A nanobody interface with an Ogr/Delta-type zinc finger protein

The target is a zinc finger Ogr/Delta-type domain-containing protein from Enterobacteriaceae: MSRQIHIFCPECGERSTISKVTYSGVTGATLTCRCNNLDCGHIAVWECEFAHTVKSPMQIFDVTERQITPGRNKVSQFVLSCTNCGRRATITRTARVHDESYVLYVRCSHSDCQHRFVSRLNFKNAVVPGAGVSGRLIQDIIKYLPASERQNVIDALREAGR

The starting binder is a nanobody of 124 residues: QVQLQESGGGLVQAGGSLRLSCAASGRSLDDYDTGWFRQAPGKEREFVATVLWEIGEIVYADFVKGRFTLSRDNAKNMVYLQMNSLKPEDTAVYYCGAQSIRSPYVDLNDFSYWGQGTQVTVSS

Modelled complex:
């Protein structure tokens, strides 16, 4: 049973590693992810939020937000809590919608619950821009660079590259 | 192994409508996420719309903007794409794609099984 989700860097496409998790309420979490490609160096913030129920639980539990917030001893370990019973739930499938958005299929395996639901993981912002951000910035510079300066930039790049 | 065959393409004027069909055989669509992709000349194949079958969710590409509707008839093993308000930039070969729901990971831009494609041409 895998507890790992595969989050890919939105800049370079390589795998990223969760370095920090901050929980908000029952179902919310903010994940800080570091790109495993050292040449990229991207550090991203992702938000994970409950979306909807797929299969209603076998039994409804009367819990509050405080009672079902998971206890975590490790900052970098991501644990999804079941919105019905508050116990640990398992990500059974991940669908990458695009570079900045995932749908997580989640299931509570507890026999008296069996809740199946969907959470969404969406990119929020970069803490440290990656090398791909530099490429995008270069394209923006080219787009907005006055024509009169373009040859100067070309000449400088040729001198630097030799 | 699932086999997919698209139909319903053709030539249509801008503002018109087409309904694409995808017939699946060999396997039941109950075990697959299915969707539509397109490839314009000189461009990469791009995601259009997918139904994530197990959770009953339909995801559309941003450029669809409510103009296309994906539907699925599992009894007939068919997937459909109703395309309305067509624009010249919608001109492409449209492909039906499928991905097993047993896979623990799916990228909506990269499915394992594809049909042969059907041409859609939108004249201005």
């Amino acid at each position: 049973m895998s507890r790992q989700i595969h989050i890919f860097c939105p800049e370079c496409g390589e795998r990223s590693t969760i370095s920090k998790v901050t929980y908000s309420g029952v179902t919310g979490a903010t994940l800080t992810c570091r790109c495993n490609n050292l040449d990229c160096g991207h550090i991203a913030v992702w938000e994970c939020e409950f979306a909807h129920t797929v299969k209603s639980p076998m039994q409804i539990f009367d819990v509050t937000e405080r009672q079902i917030t998971p206890g975590r001893n490790k900052v970098s370990q991501f644990v999804l809590s079941c919105t019905n019973c508050g116990r640990r739930a398992t990500i059974t499938r991940t669908a990458r919608v695009h570079d900045e958005s995932y749908v997580l299929y989640v299931r509570c395996s507890h026999s008296d619950c069996q809740h199946r639901f969907v959470s969404r993981l969406n990119f929020k912002n970069a803490v440290v821009p990656g090398a791909g951000v530099s490429g995008r910035l270069i394209q923006d510079i080219i787009k907005y660079l006055p024509a009169s300066e373009r040859q100067n930039v070309i000449d400088a790049l040729r001198e630097a590259g030799r | 192994q699932v086999q997919l065959q698209e139909s319903g393409g053709g030539l249509v004027q801008a503002g018109g409508s087409l309904r694409l069909s995808c017939a699946a055989s060999g396997r039941s669509l109950d075990d697959y996420d299915t969707g539509w992709f397109r490839q314009a000349p000189g461009k990469e194949r791009e995601f259009v719309a997918t139904v994530l079958w197990e959770i009953g969710e339909i995801v559309y590409a941003d450029f669809v903007k409510g103009r296309f509707t994906l539907s699925r008839d599992n009894a007939k093993n068919m997937v459909y794409l109703q395309m309305n308000s067509l624009k010249p930039e919608d001109t492409a070969v449209y492909y039906c794609g499928a991905q097993s729901i047993r896979s623990p990971y799916v990228d909506l831009n990269d499915f394992s099984y594809w049909g042969q494609g059907t041409q859609v041409t939108v004249s201005s």

The site is mostly strand: target H52, V54, T92 through H98, V103, Y105, V118 and R120, with H6 and D99 in loops. Numbering runs sequentially along each chain and follows no antibody scheme. All structures and outcomes here are computed, with each effect resting on how a structure prediction model rates the interface.

At the start, the binder's CDR3 runs alongside a target strand, its P104, V106 and L108 forming backbone hydrogen bonds with target T94 and R96. In CDR2, I55 rests on target V54, Y105 and V118. Binder D33, E54, E57 and D107 form salt bridges with target R93, R116, R120 and R96, respectively. Each variant is built on the running best and compared with it, and its changes are kept only if it takes over. Below, target residues are labelled as such, and all others are the binder's.

E57H+L108N underperforms the starting design by a wide margin in silico, and the model cannot place it with confidence. Histidine lacks the negative charge that paired E57 with target R120, while asparagine puts a polar amide where leucine covered target V97. Either loss could be responsible.

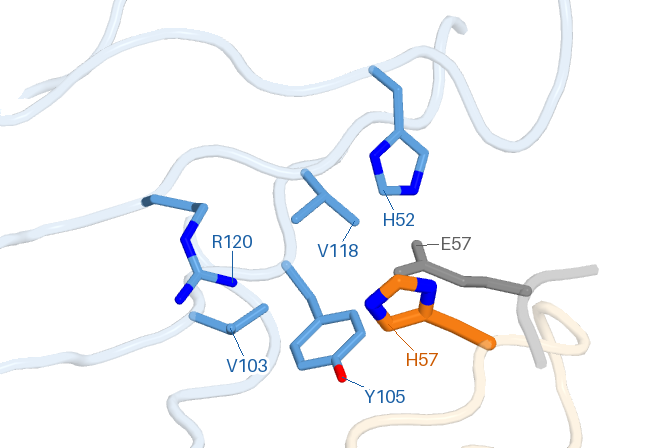
E57H is shown near target H52, V103, Y105, V118 and R120, with the old side chain gray, the new one orange and target residues blue. Here and below, any dashes link polar atoms that lie close in one sampled model; a bond that most other predictions lack is treated as absent in the text.

Y105F+L108I comes out ahead in the prediction and becomes the running best. Without its hydroxyl, the CDR3 ring at 105 still lies against target F8, T94 and R96 and now also meets target H6 and Y102. I108 preserves the backbone bond to target R96 and the contact with target V97, and the backbone of I101 gains a bond to target R93. A less polar ring may suit this aromatic patch, though the two changes are not separated.

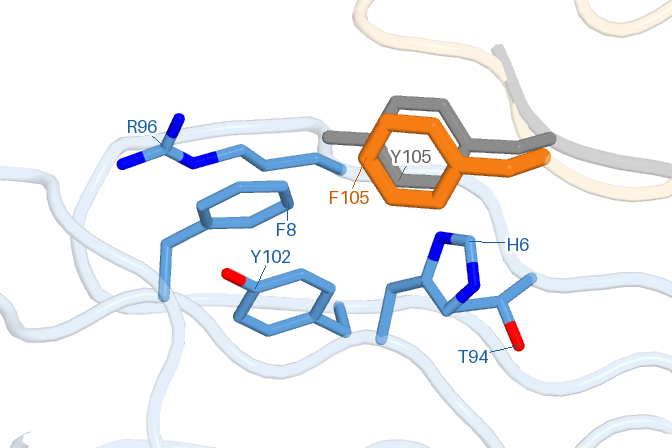
Y105F is shown with target H6, F8, T94, R96 and Y102.

With S100D+S103V, the design underperforms in silico. Both CDR3 positions still hydrogen-bond to target R93 through their backbones, and I101 even gains packing against that arginine. The contacts do not explain the decline.

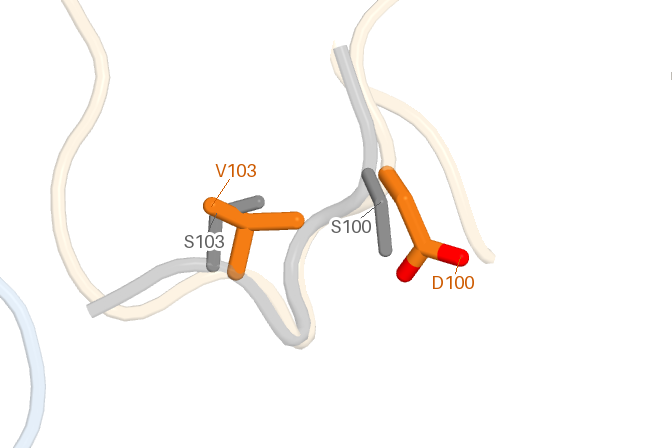
S100D and S103V are shown, with no target residue near enough to draw.

I101F+F105R comes out far behind in the prediction. F101 only grazes target R93, losing the backbone bond. R105 contacts and hydrogen-bonds to target H6 but gives up target F8, T94, R96 and Y102. A flexible, charged chain is probably a poor substitute for a ring here, especially near target R96, although the loss at 101 may also count.

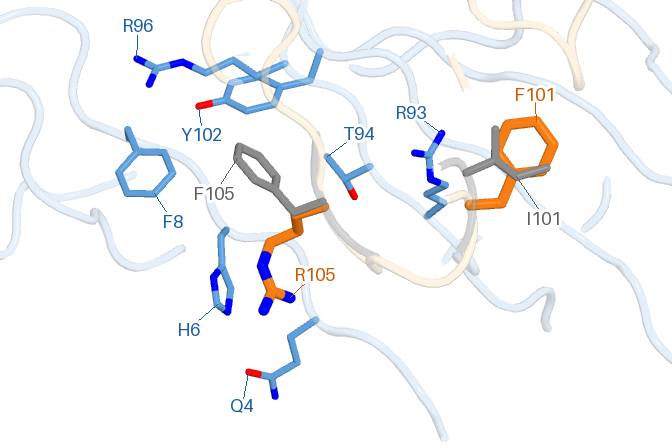
F105R and I101F are shown with target Q4, H6, F8, R93, T94, R96 and Y102.

E57K+D107N underperforms badly in silico, leaving no reliable binding mode. Both original acids were paired with arginines. Lysine would bring a like charge toward target R120, and neutral asparagine cannot form the salt bridge with target R96.

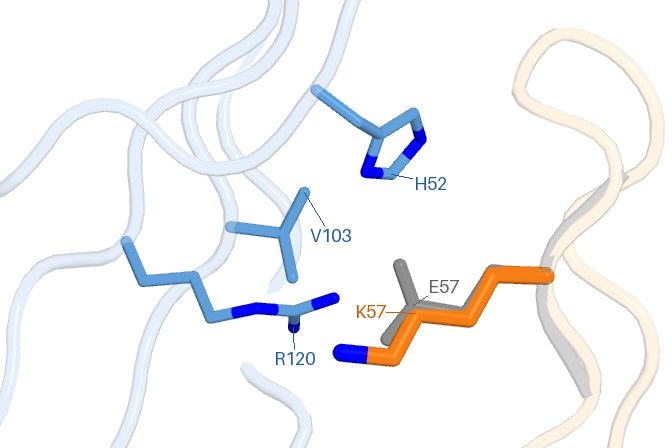
E57K, laid onto the earlier design's pose, is shown near target H52, V103 and R120.

E57S+I101M also falls far behind in the prediction, with its placement uncertain. Serine is too short and lacks the charge to replace glutamate opposite target R120. I101 was bonding through its backbone, which methionine could in principle do as well, so the missing acid is the likelier cause.

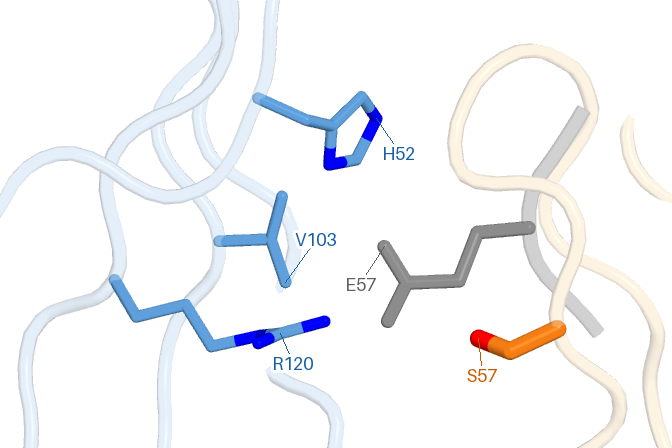
E57S is shown near target H52, V103 and R120.

For E57P+F105Y, the result is a large underperformance in silico and no dependable docking. Tyrosine at 105 was compatible with a defined interface in the starting design, which points to the proline. It removes the salt bridge to target R120 and restricts the CDR2 backbone. Very different replacements of E57 have now all accompanied the same collapse, suggesting that its charge matters, though none is tested alone.

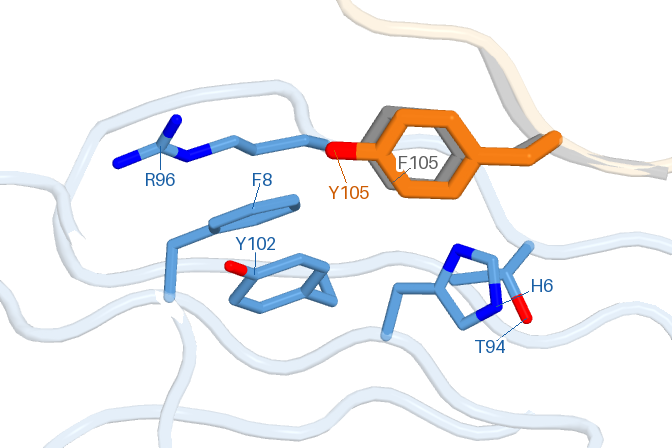
F105Y is shown with target H6, F8, T94, R96 and Y102.

F105N+D107N comes out behind in the prediction. The small amide at 105 only brushes target H6 and T94, and N107 hardly reaches target R96, so the ring packing and a salt bridge go together. The complex still has a defined arrangement, which suggests that D107N alone does not account for the collapse of E57K+D107N.

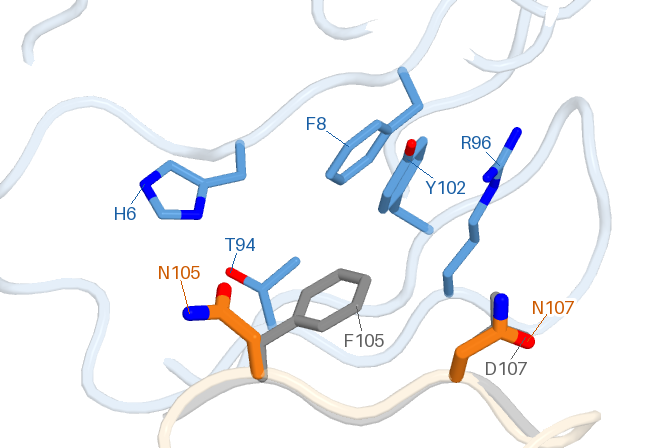
F105N and D107N are shown with target H6, F8, T94, R96 and Y102.

I55M+V106D heavily underperforms in silico, and the model finds no convincing fit. Methionine is still nonpolar but is more flexible than the isoleucine that nestled among target V54, Y105 and V118. V106 lay against target R93 and A95, with its backbone bonded to target T94 and R96. Aspartate favors strand geometry less than valine and is costly to bury, so it may disrupt this pairing.

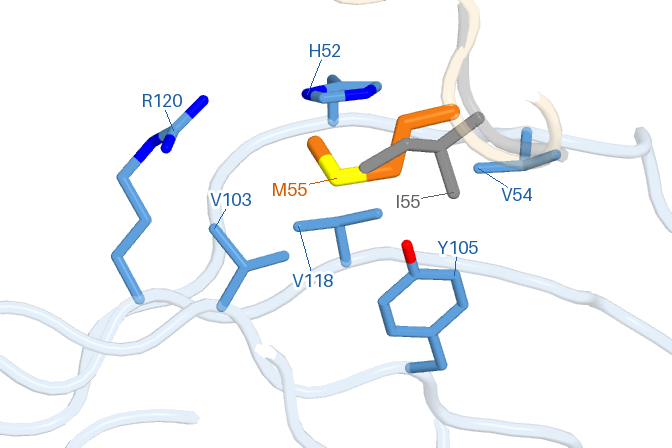
I55M, laid onto the earlier design's pose, is shown with target H52, V54, V103, Y105, V118 and R120.

The prediction puts L52N+D107P far behind, without a trustworthy orientation. In CDR2, asparagine replaces a leucine that made nonpolar contact with target A95. Proline removes the acid facing target R96 and could distort the backbone between V106 and I108, which both bond to the target strand.

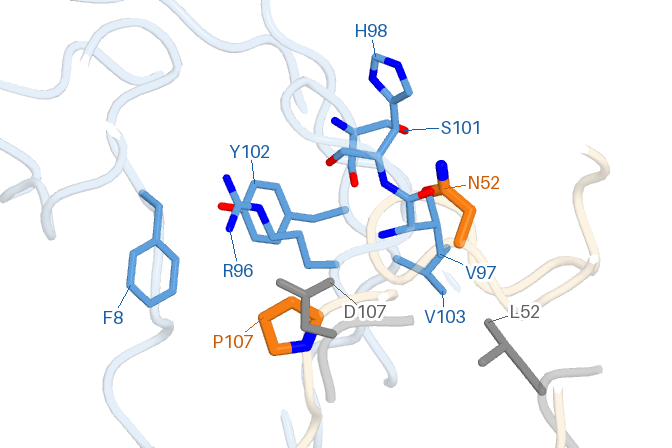
L52N and D107P, laid onto the earlier design's pose, are shown with target F8, R96, V97, H98, S101, Y102 and V103.

D33A+F105H underperforms sharply in silico, and its position on the target is unresolved. Alanine removes the CDR1 salt bridge to target R93. Histidine keeps a ring at 105, but a smaller, more polar one. Since even asparagine there left a defined complex, the loss of D33 is a reasonable suspect.

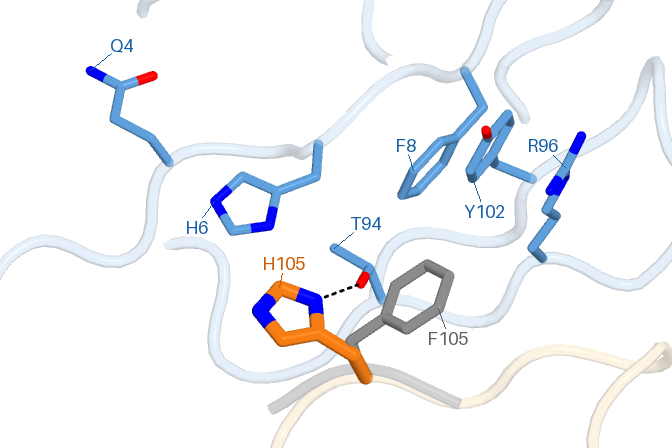
F105H is shown with target Q4, H6, F8, T94, R96 and Y102.

S103T+V106Y+D107E comes out a long way behind in the prediction, with no credible arrangement. Threonine could keep the backbone bond to target R93, and glutamate keeps the charge facing target R96, though at a longer reach. Tyrosine is much bulkier than the valine beside target A95 and may crowd the paired strands apart, but the blame cannot be assigned.

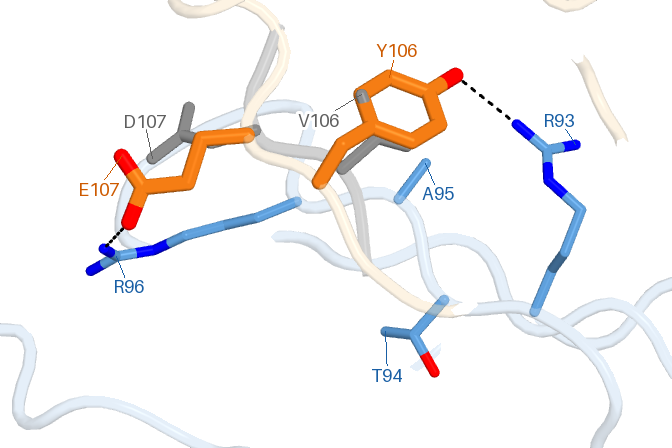
V106Y and D107E are shown with target R93, T94, A95 and R96.

L52W+I101P+P104R underperforms in silico. W52 reaches target V97 as well as A95, and R104 retains the backbone bond to target T94. F47 now touches target H98, while W53 meets target R93 and bonds through its backbone to target Y105. P101, however, loses the bond to target R93, perhaps because proline reshapes the loop. Additional contacts do not guarantee a better prediction.

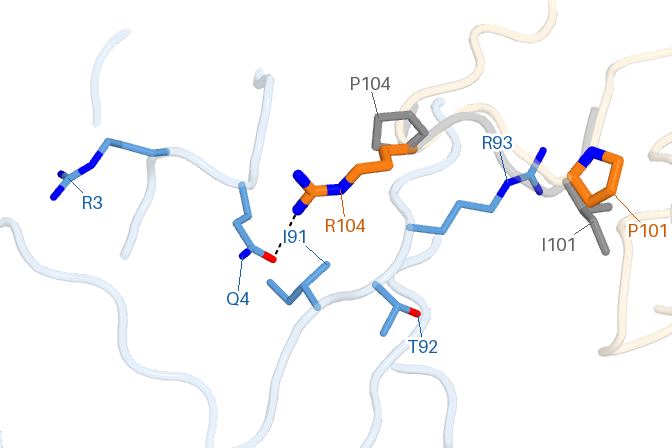
P104R and I101P are shown with target R3, Q4, I91, T92 and R93.

S103R+F111Y outperforms the running best in silico and replaces it. R103 makes the same backbone bond to target R93 as serine did, and neither residue at 111 touches the target consistently. The contacts offer no explanation, though an effect on the shape of CDR3 is possible.

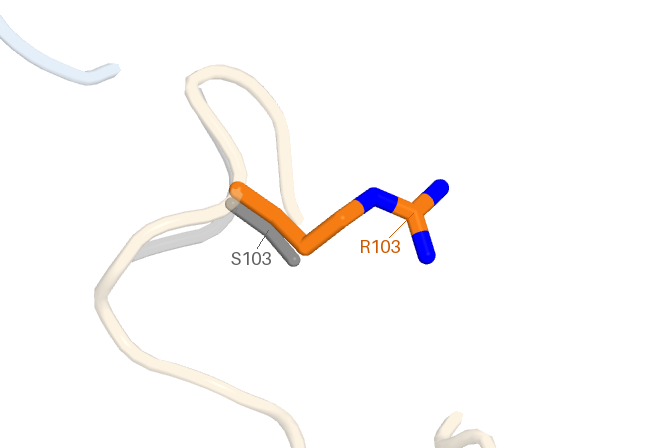
S103R is shown, with no target residue near enough to draw.

P104R+I108K comes out far behind in the prediction and cannot be docked reliably. Arginine at 104 kept its backbone bond to target T94 in an earlier variant, so lysine is the stronger suspect. It puts a positive charge where isoleucine covered target V97, close to target R96. Adding arginine right beside R103 might also hurt.

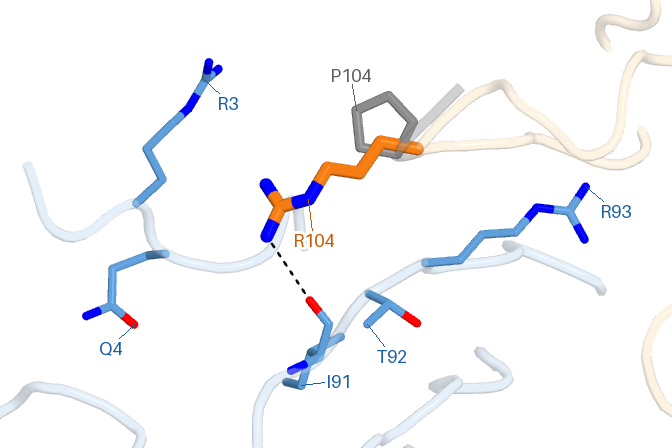
P104R is shown near target R3, Q4, I91, T92 and R93.

E54Q+Q99E+N109W comes out ahead in the prediction, and its changes pass into the running best. E54 had by now lost its initial salt bridge and simply leaned on target Y105, as Q54 does. Position 99 only skims target R93 before and after. N109 no longer had a stable contact, whereas tryptophan spreads across target R96, V97 and H98. That broad ring is the most plausible source of the gain, although it is not isolated, and F105 loses its packing with target R96, as does V106 with target R93.

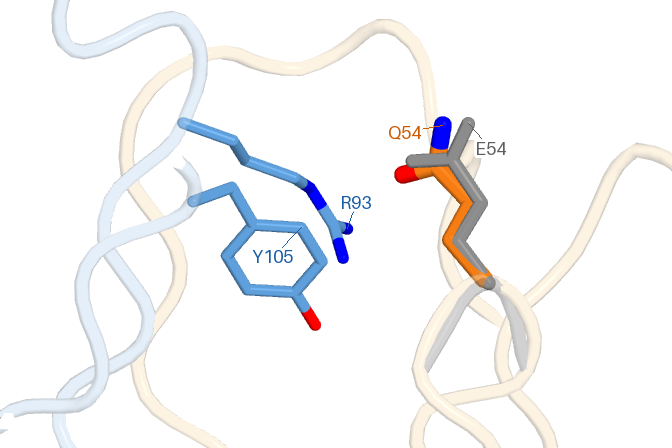
E54Q is shown with target R93 and Y105, with the old binder laid onto the new pose.

V59E+R103S+I108K underperforms by a large margin in silico, with no well-defined complex. Serine at 103 served in earlier running bests, so it is unlikely to explain so much. V59 in CDR2 and I108 in CDR3 both rested against target V97, and charging both probably spoils that nonpolar contact.

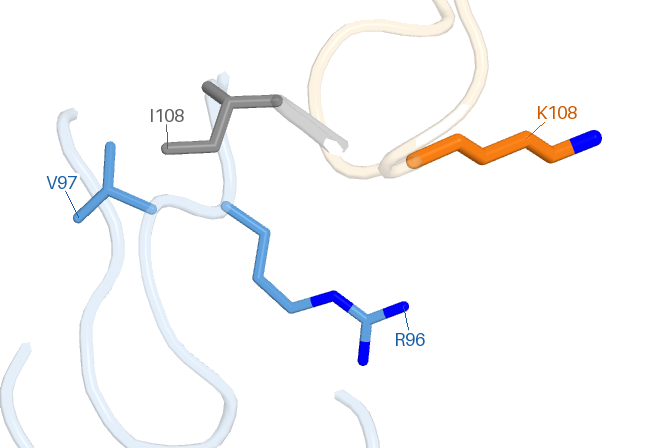
I108K, laid onto the earlier design's pose, is shown with target R96 and V97.

The best design overall carries E54Q+Q99E+S103R+Y105F+L108I+N109W+F111Y. It far outperforms the start in silico, and its interface is predicted with confidence. Its sequence is: QVQLQESGGGLVQAGGSLRLSCAASGRSLDDYDTGWFRQAPGKEREFVATVLWQIGEIVYADFVKGRFTLSRDNAKNMVYLQMNSLKPEDTAVYYCGAESIRRPFVDIWDYSYWGQGTQVTVSS

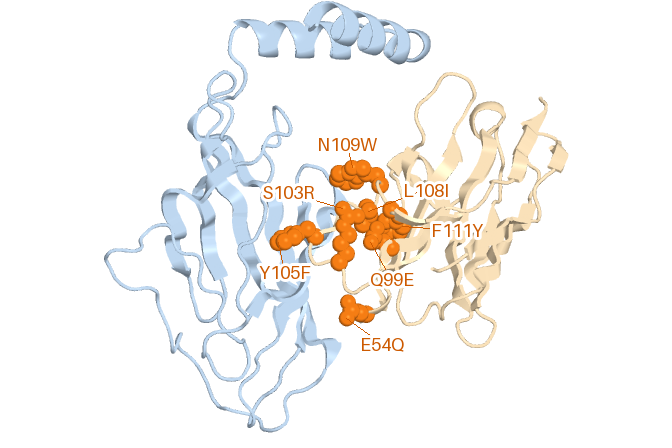
The final complex is shown with the target pale blue, the binder pale orange and the side chains that differ from the start as orange spheres.

The predictions favor a binder whose CDR3 pairs with the target strand, with backbone bonds from 104, 106 and 108 to target T94 and R96, and from 100, 101 and 103 to target R93. They favor acids opposite the target's arginines: E57 for R120 most consistently, along with D33 for R93 and D107 for R96. The preferred nonpolar side chains are isoleucine at 55 against target V54, Y105 and V118, a compact valine at 106 against target A95, and aliphatic residues at 59 and 108 around target V97. Rings fit on either side of the pairing, with phenylalanine at 105 by target H6 and T94 and tryptophan at 109 over target R96, V97 and H98.

The predictions disfavor removing those acids, placing charged or polar groups against target V97, putting charge or bulk at 106, replacing F105 with a polar residue, and introducing proline at 57, 101 or 107. Because every variant combines changes, these preferences for individual positions remain inferences.